The target is UPF0235 protein HQM04_01655, from Magnetococcales.

Target sequence: MAEPESVQDILPGRWQEGDWHIEVRVQPRASRVAVLGMQGTAIKIALTAPPVEGAANQALCHWLAEQLRVAKSRVQLLAGEQSREKRLRVQAVDAGAVKAFCQRWRLPGGGL

Starting nanobody, numbered sequentially along the chain: EVQLVESGGGLVQAGGSLRLSCVASGIIDDEDSIAWYRQPPGNERDWVATIRGALKFYADSVKGRFTVSRDNAKNTLYLQMNSLEPEDTATYYCWDFWRAIWGQGTLVTVSS

Co-folded model of the target and the binder:
Amino acid sequence: MAEPESVQDILPGRWQEGDWHIEVRVQPRASRVAVLGMQGTAIKIALTAPPVEGAANQALCHWLAEQLRVAKSRVQLLAGEQSREKRLRVQAVDAGAVKAFCQRWRLPGGGL
Amino acid sequence: EVQLVESGGGLVQAGGSLRLSCVASGIIDDEDSIAWYRQPPGNERDWVATIRGALKFYADSVKGRFTVSRDNAKNTLYLQMNSLEPEDTATYYCWDFWRAIWGQGTLVTVSS
């Protein structure tokens, strides 16, 4: 299996066969949706979703799809449905889109 | 199937030290993020430390007192806890990001 070409491609998340896998820590019931930074290797994300867990998960996946400019179906929750610690997969996302996302939110993968 | 088993918990006086172990029943990829979390009585599970390859990350509350490390020959991760305080009382869990599995926890009680 080929590894990503640059150090920036291995900072938040992990790449597997063109898919980007990320660990997310959710802070629900925030006033705005925002990236709050890193917690270890997880991206910490505030969400405005109501306290219903399904709604929070859907909001997270849809927001991330918008941020990466991919179809909603390409963002999947793989684990953590009832937990603040979640593993997501973004199928076949362009590494440039991930870098732009990290730059926007001042995460390590944006070349800060 | 890989399982994670924590051990090393117990009763210790404030100022003391403990070393926790997290033993995996199978091979853990160096690229996996493995984290220590703790759940104080009556509270939510809080992040403590993460290791991925050579990268180590710590919550502000434990920096300088706790050290995470890895012994690949034994498929074991360690959490060295020094200068323990009553506020460190919690059940400690290890978490494997890639496999999305938790250990069952080991109780640490720090008495005044």

All the structures and outcomes that follow come from computer prediction, and none has been measured in the laboratory.

What does E31I do to the nanobody's CDR1, where Glu31 only grazes the target's Arg14? The mutant is predicted to bind far worse, and the starting design remains the incumbent. No reliable bound arrangement emerges. So faint a contact cannot explain the drop, though a hydrophobic side chain may disturb this acidic loop.

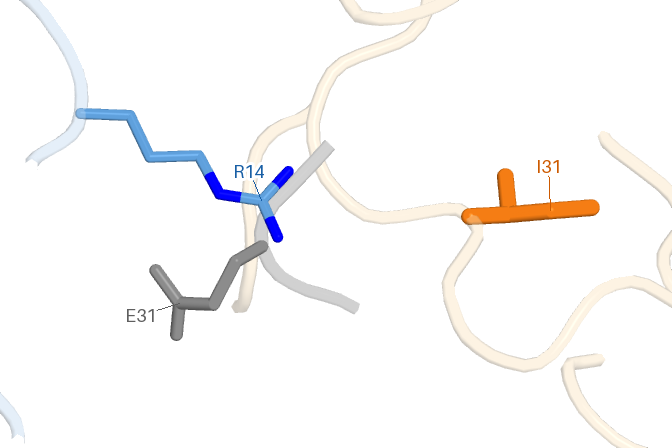
E31I is laid onto the starting pose near the target's Arg14, with the old side chain gray, the new one orange and the target blue. Each close-up shows one of several predicted models, with close polar atoms joined by dashes; some don't hold up in repeat predictions, and the text doesn't count them.

In CDR3, Phe97 rests against the target's Glu23, so how does F97W fare? Predicted affinity rises, and this mutant becomes the incumbent. Trp97 keeps Glu23 and extends to the target's Val24, Ala42 and Glu85, while the binder's Arg52 gains a hydrogen bond to the backbone of the target's Leu11. The larger ring probably fills space that phenylalanine leaves empty.

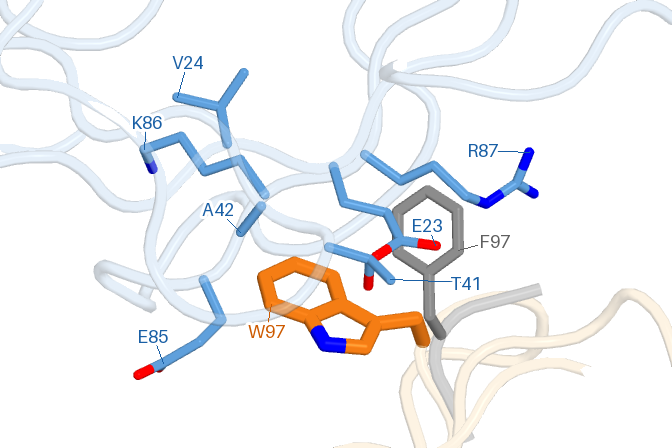
F97W is shown with the target's Glu23, Val24, Ala42 and Glu85.

What about A54S, at a CDR2 alanine that has no lasting contact with the target? The mutant ranks about level with the incumbent, which stays. Ser54 finds no partner either, and the binder's Leu55 slips off the target's Ile10. An added hydroxyl seems to offer little when it has nothing to bond with.

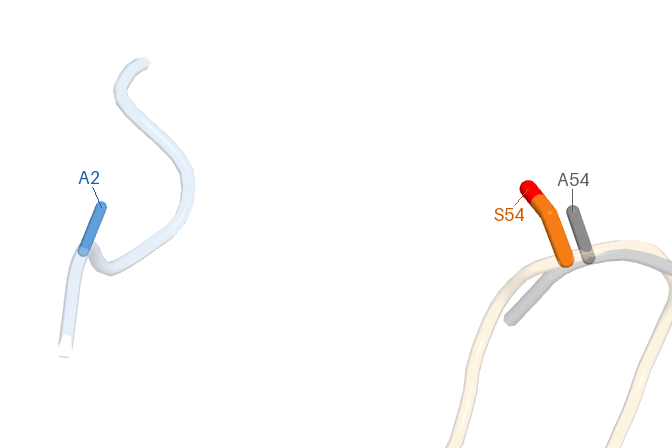
A54S is shown with the target's Ala2.

Thr50 of CDR2 lies against the target's Thr41, so what follows from T50I? This mutant is expected to be a much weaker binder and is dropped. It cannot be placed on the target with confidence. Isoleucine keeps threonine's branching but replaces the hydroxyl with hydrocarbon, which may be too bulky or too greasy beside Thr41.

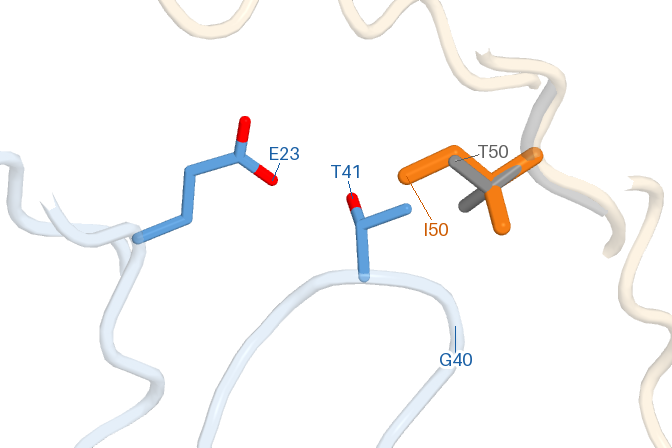
T50I is laid onto the incumbent's pose near the target's Glu23, Gly40 and Thr41.

How does T50D/W95F compare, changing that same threonine along with Trp95, a CDR3 residue that leans on the target's Glu85? Predicted affinity is essentially unchanged, and the incumbent holds. Asp50 touches the target's Gly40 and hydrogen bonds to both the backbone and side chain of Thr41, while Phe95 keeps Glu85. The binder's Leu55 and Phe57 pick up the target's Leu11 as Arg52 loses its bond there. Position 50 seems to suit a small polar residue, although the two edits could be offsetting each other.

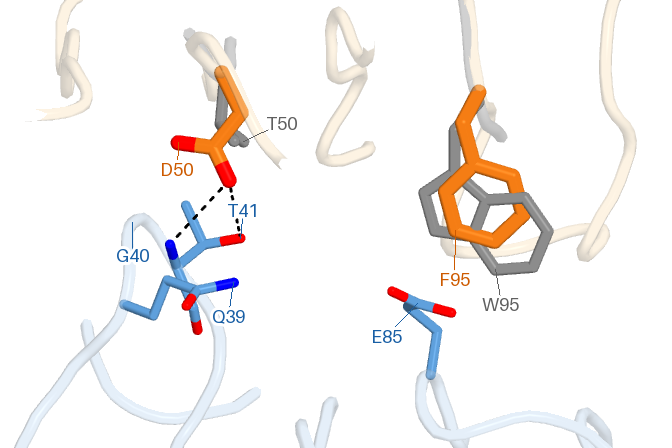
T50D/W95F is shown with the target's Gln39, Gly40, Thr41 and Glu85.

Asp29 in CDR1 forms a salt bridge with the target's Arg14, so what is the effect of D29Y? The mutant ranks lower and is set aside. Tyr29 makes no persistent contact with the target. The cost could come from the missing charge, from a large ring sitting awkwardly in the loop, or from both.

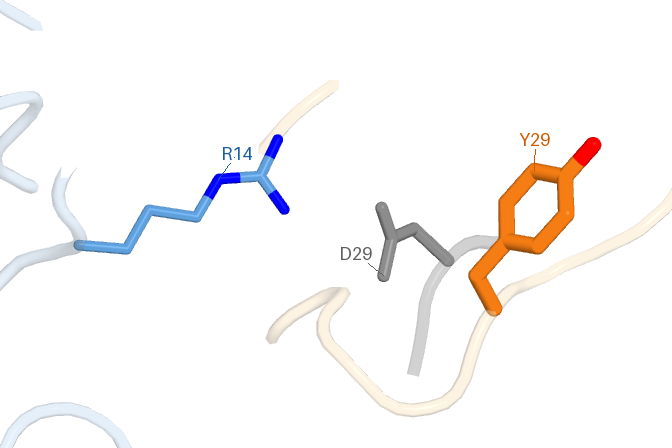
D29Y is shown with the target's Arg14.

And if the edits are D29N/K56N, altering the same bridging aspartate and a CDR2 lysine that stays clear of the target? The mutant is predicted to bind about as well as the incumbent, which remains. Neither asparagine engages the target, and the binder's Arg52 loses its hydrogen bond to the target's Leu11. Unless K56N compensates, the salt bridge is dispensable, which suggests that tyrosine's bulk was the greater problem at position 29.

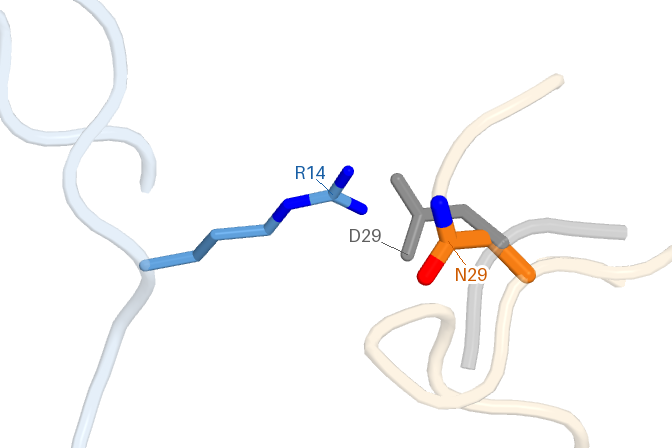
D29N is shown with the target's Arg14.

What happens with W97I/W98Y in CDR3? Trp97 covers the target's Glu23, Val24, Ala42 and Glu85, while Trp98 lies against Arg14, Gln16, His21 and Arg87 and bonds to Arg87 through its backbone. Predicted affinity falls steeply, so both tryptophans stay. The mutant yields no trustworthy complex. Smaller side chains probably cannot cover this broad stretch of the target's strands, but the loss cannot be divided between the edits.

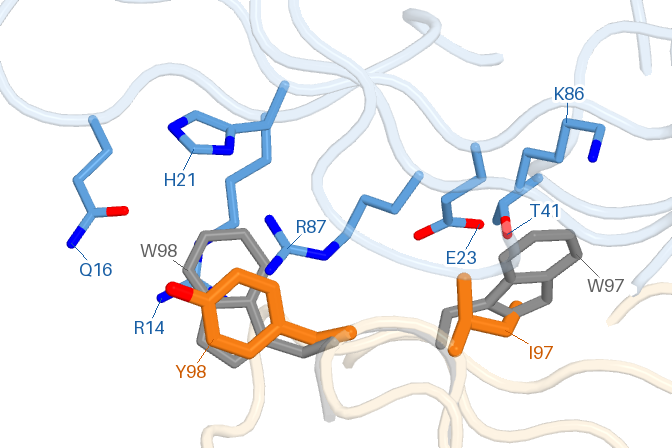
W97I/W98Y is laid onto the incumbent's pose near the target's Arg14, Gln16, His21, Glu23 and Arg87.

Ser33 of CDR1 hydrogen bonds to the target's Glu23 and Thr41, so where does S33A land? It is expected to be a weaker binder, and the incumbent keeps its serine. Ala33 still touches Thr41 but has no hydroxyl to make those bonds. In CDR2, Arg52 also lets go of the target's Leu11, and Leu55 of Ile10. The hydroxyl probably satisfies polar groups on the target and helps seat the neighboring loop.

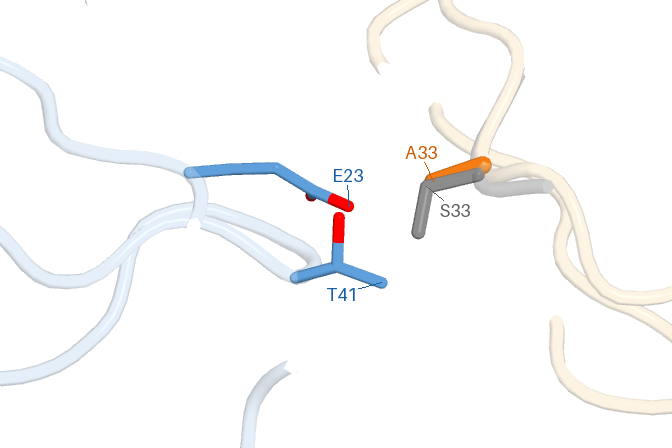
S33A is shown with the target's Glu23 and Thr41.

What comes of F57W/W97T, given that Phe57 in CDR2 sits against the target's Ile10, Gly40 and Thr41, and Trp97 spans the patch around Glu23 and Val24? The mutant ranks far lower and goes no further. Its position on the target is left uncertain. Threonine would leave much of tryptophan's space vacant, and a larger ring at 57 might crowd the target's loop, so either edit could be responsible.

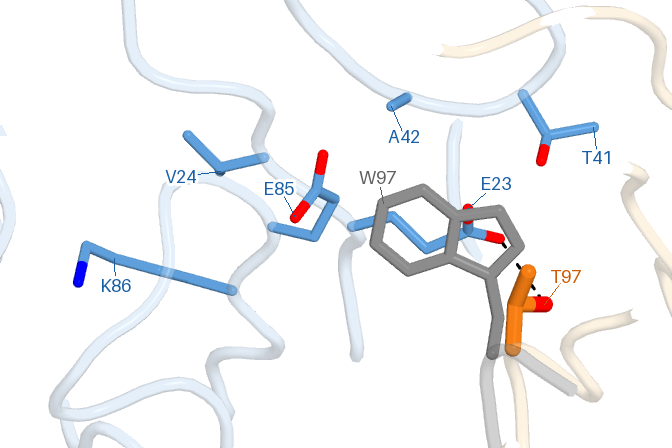
W97T is shown with the target's Glu23, Val24, Ala42 and Glu85.

How about D32E/R52L? Asp32 in CDR1 makes a salt bridge with the target's Arg14, and Arg52 in CDR2 bonds to the backbone of the target's Leu11 and Gly13 while resting on Thr41. This pair is predicted to bind much worse, leaving the incumbent in place. No dependable binding mode appears. Leucine puts hydrocarbon where arginine met polar backbone, and glutamate's extra length may misplace the charge, but neither is tested alone.

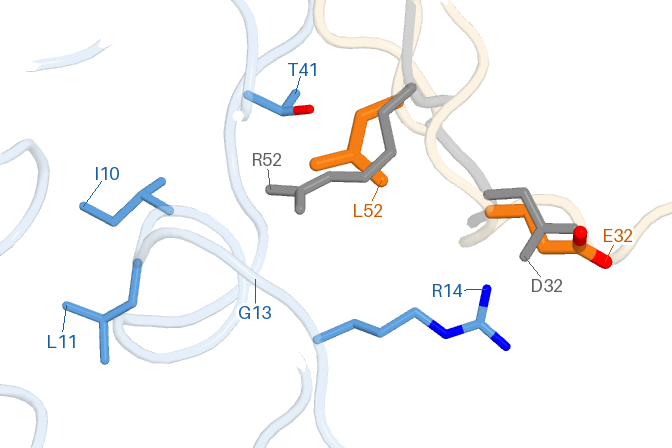
D32E/R52L is shown with the target's Leu11, Gly13, Arg14 and Thr41.

Within CDR2, Lys56 has no regular partner and Phe57 meets the target's Ile10, Gly40 and Thr41, so what does K56Y/F57I bring? Predicted affinity falls, and the edits are discarded. Tyr56 stays off the target, while Ile57 keeps Ile10 and Gly40 but loses Thr41. A flat ring plausibly covers this loop better than a shorter, branched chain, though K56Y may share the blame.

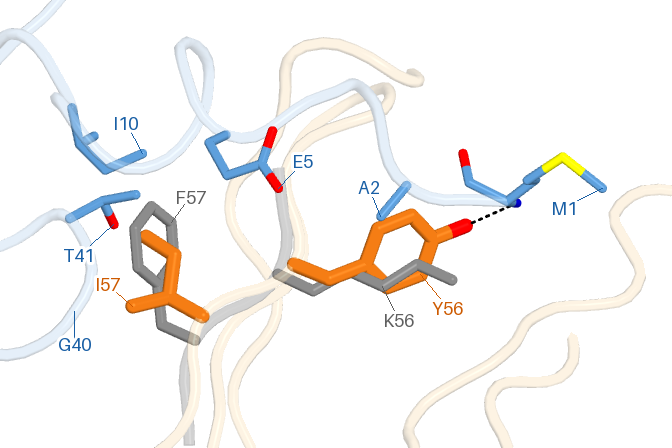
K56Y/F57I is shown with the target's Ile10, Gly40 and Thr41.

What should we expect from R99N/A100G in CDR3, where Arg99 has no settled contact and Ala100 just brushes the target's Ala79? The mutant is predicted to bind better and takes over as the incumbent, carrying Trp97 with it. Asn99 and Gly100 each only skim Ala79. The binder's Leu55 gains the target's Leu11, and Arg52 loses its bond to that residue. These shifts hardly explain the gain. Glycine may let the loop settle more comfortably, but neither edit can be credited separately.

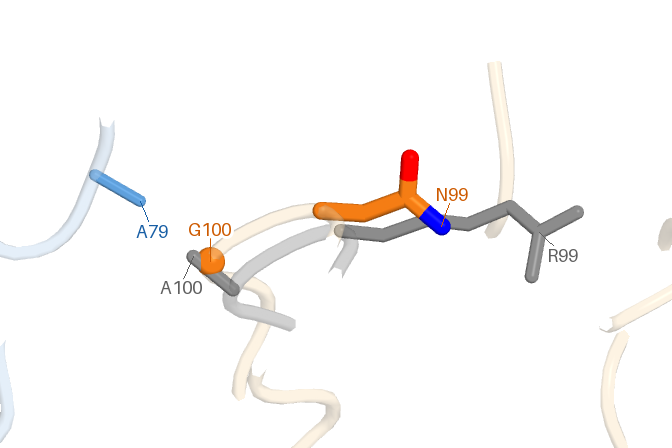
R99N/A100G is shown with the target's Ala79.

With Gly100 now in slight contact with the target's Ala79, what does G100R do? It ranks lower, so glycine stays. Arg100 presses more fully on Ala79 but brings its positive charge close to the target's Arg87. The binder's Asp32 also loses its salt bridge with the target's Arg14, and Trp97 comes away from Val24. Repulsion and added bulk probably shift the binder enough to outweigh the extra packing.

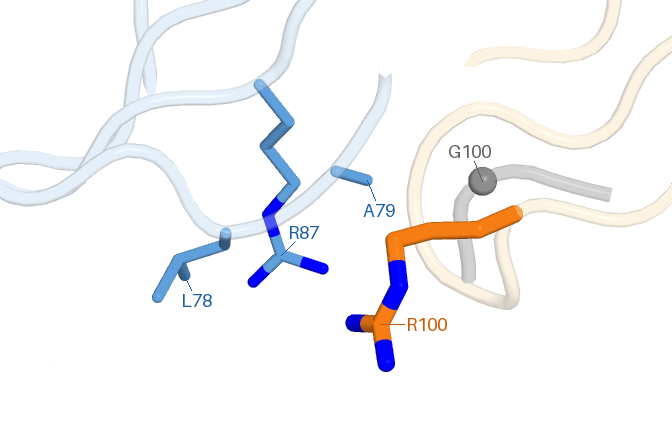
G100R is shown with the target's Leu78, Ala79 and Arg87.

Where does D32N/N99K stand, when Asp32 pairs with the target's Arg14 and Asn99 lightly meets Ala79? Predicted affinity holds about steady, and the incumbent is retained. Asn32 hydrogen bonds to Arg14 in place of the salt bridge, and Lys99 remains at the fringe of Ala79. The binder's Tyr37 loses a hydrogen bond to the target's Glu85, and Leu55 leaves Leu11. A neutral partner of aspartate's size seems adequate for Arg14. Since lysine is tolerated here, removing positive charge from position 99 is a doubtful explanation for the earlier gain.

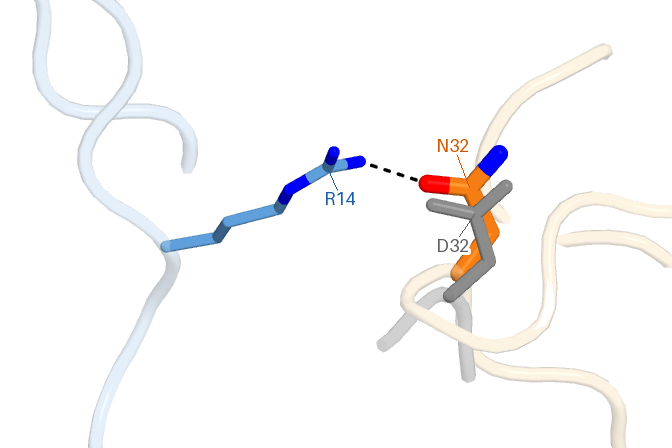
D32N is shown with the target's Arg14.

What is the result of F57Y/W97L? Phe57 now contacts the target's Leu11, Gly40 and Thr41, and Trp97 reaches Glu23, Val24, Ala42, Glu85 and Lys86. The mutant is expected to be a far weaker binder and is not kept. It finds no convincing placement on the target. Like isoleucine and threonine, leucine accompanies a severe loss, suggesting that position 97 needs a broad aromatic ring. Each came with a second edit, however, so this remains an inference.

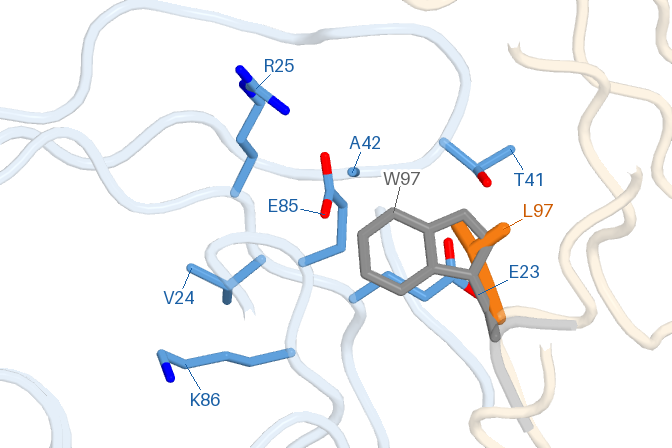
W97L is shown with the target's Glu23, Val24, Ala42, Glu85 and Lys86.

In the incumbent, Arg52 bonds to the backbone of the target's Ile10 and Gly13 and lies on Thr41, so how does R52K rank? It comes out roughly even, and arginine stays. Lys52 keeps Thr41 but drops the backbone bonds. The binder's Arg45 gains a backbone hydrogen bond to the target's Arg25, and Trp97 reaches Arg14 and His21. Meanwhile the binder loses the Ser33 bond to Glu23, the Tyr37 bond to Glu85 and the Leu55 contact with Leu11. These exchanges may cancel, and a long, positive side chain may matter more at 52 than any particular bond.

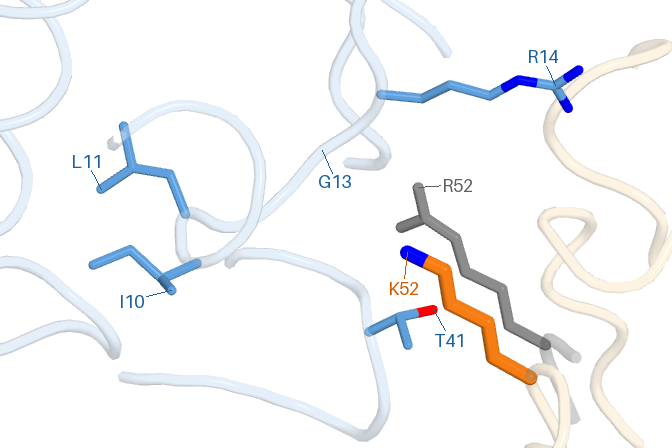
R52K is shown with the target's Ile10, Gly13 and Thr41.

The best design overall carries F97W/R99N/A100G. It ranks far higher than the starting nanobody, and its interface is predicted with confidence.

Final sequence: EVQLVESGGGLVQAGGSLRLSCVASGIIDDEDSIAWYRQPPGNERDWVATIRGALKFYADSVKGRFTVSRDNAKNTLYLQMNSLEPEDTATYYCWDWWNGIWGQGTLVTVSS

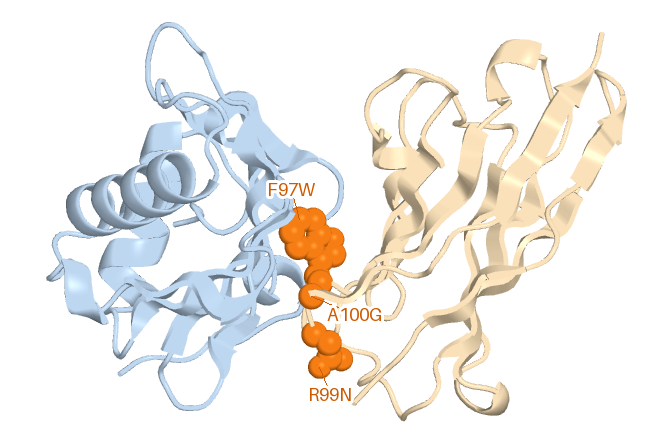
The whole final complex is shown with the target pale blue, the binder pale orange and the side chains at F97W/R99N/A100G as orange spheres.

What, then, does this target want from a binder? The predictions favor large aromatic side chains on its strands, with Trp97 across Glu23, Val24 and Ala42, and Trp98 by Arg14, Gln16, His21 and Arg87. Around the target's Gly40 and Thr41, they favor a hydroxyl at binder position 33, a small polar residue at 50, arginine or lysine at 52, and phenylalanine at 57. Asp29 and Asp32 pair with the target's Arg14, though asparagine appears tolerable at either. The binder's Tyr37, Trp95 and Trp102 gather around Glu85, with Glu44 bridging to Arg84 and Trp47 on Gln39 and Gly40, but of these only position 95 is varied.

The predictions also favor keeping position 100 small, with Asn99 and Gly100 the best pairing tried. They disfavor isoleucine at 31 or 50, tyrosine at 29, alanine at 33, arginine at 100 near the target's Arg87 and, on the evidence of paired edits, giving up the aromatic ring at 97.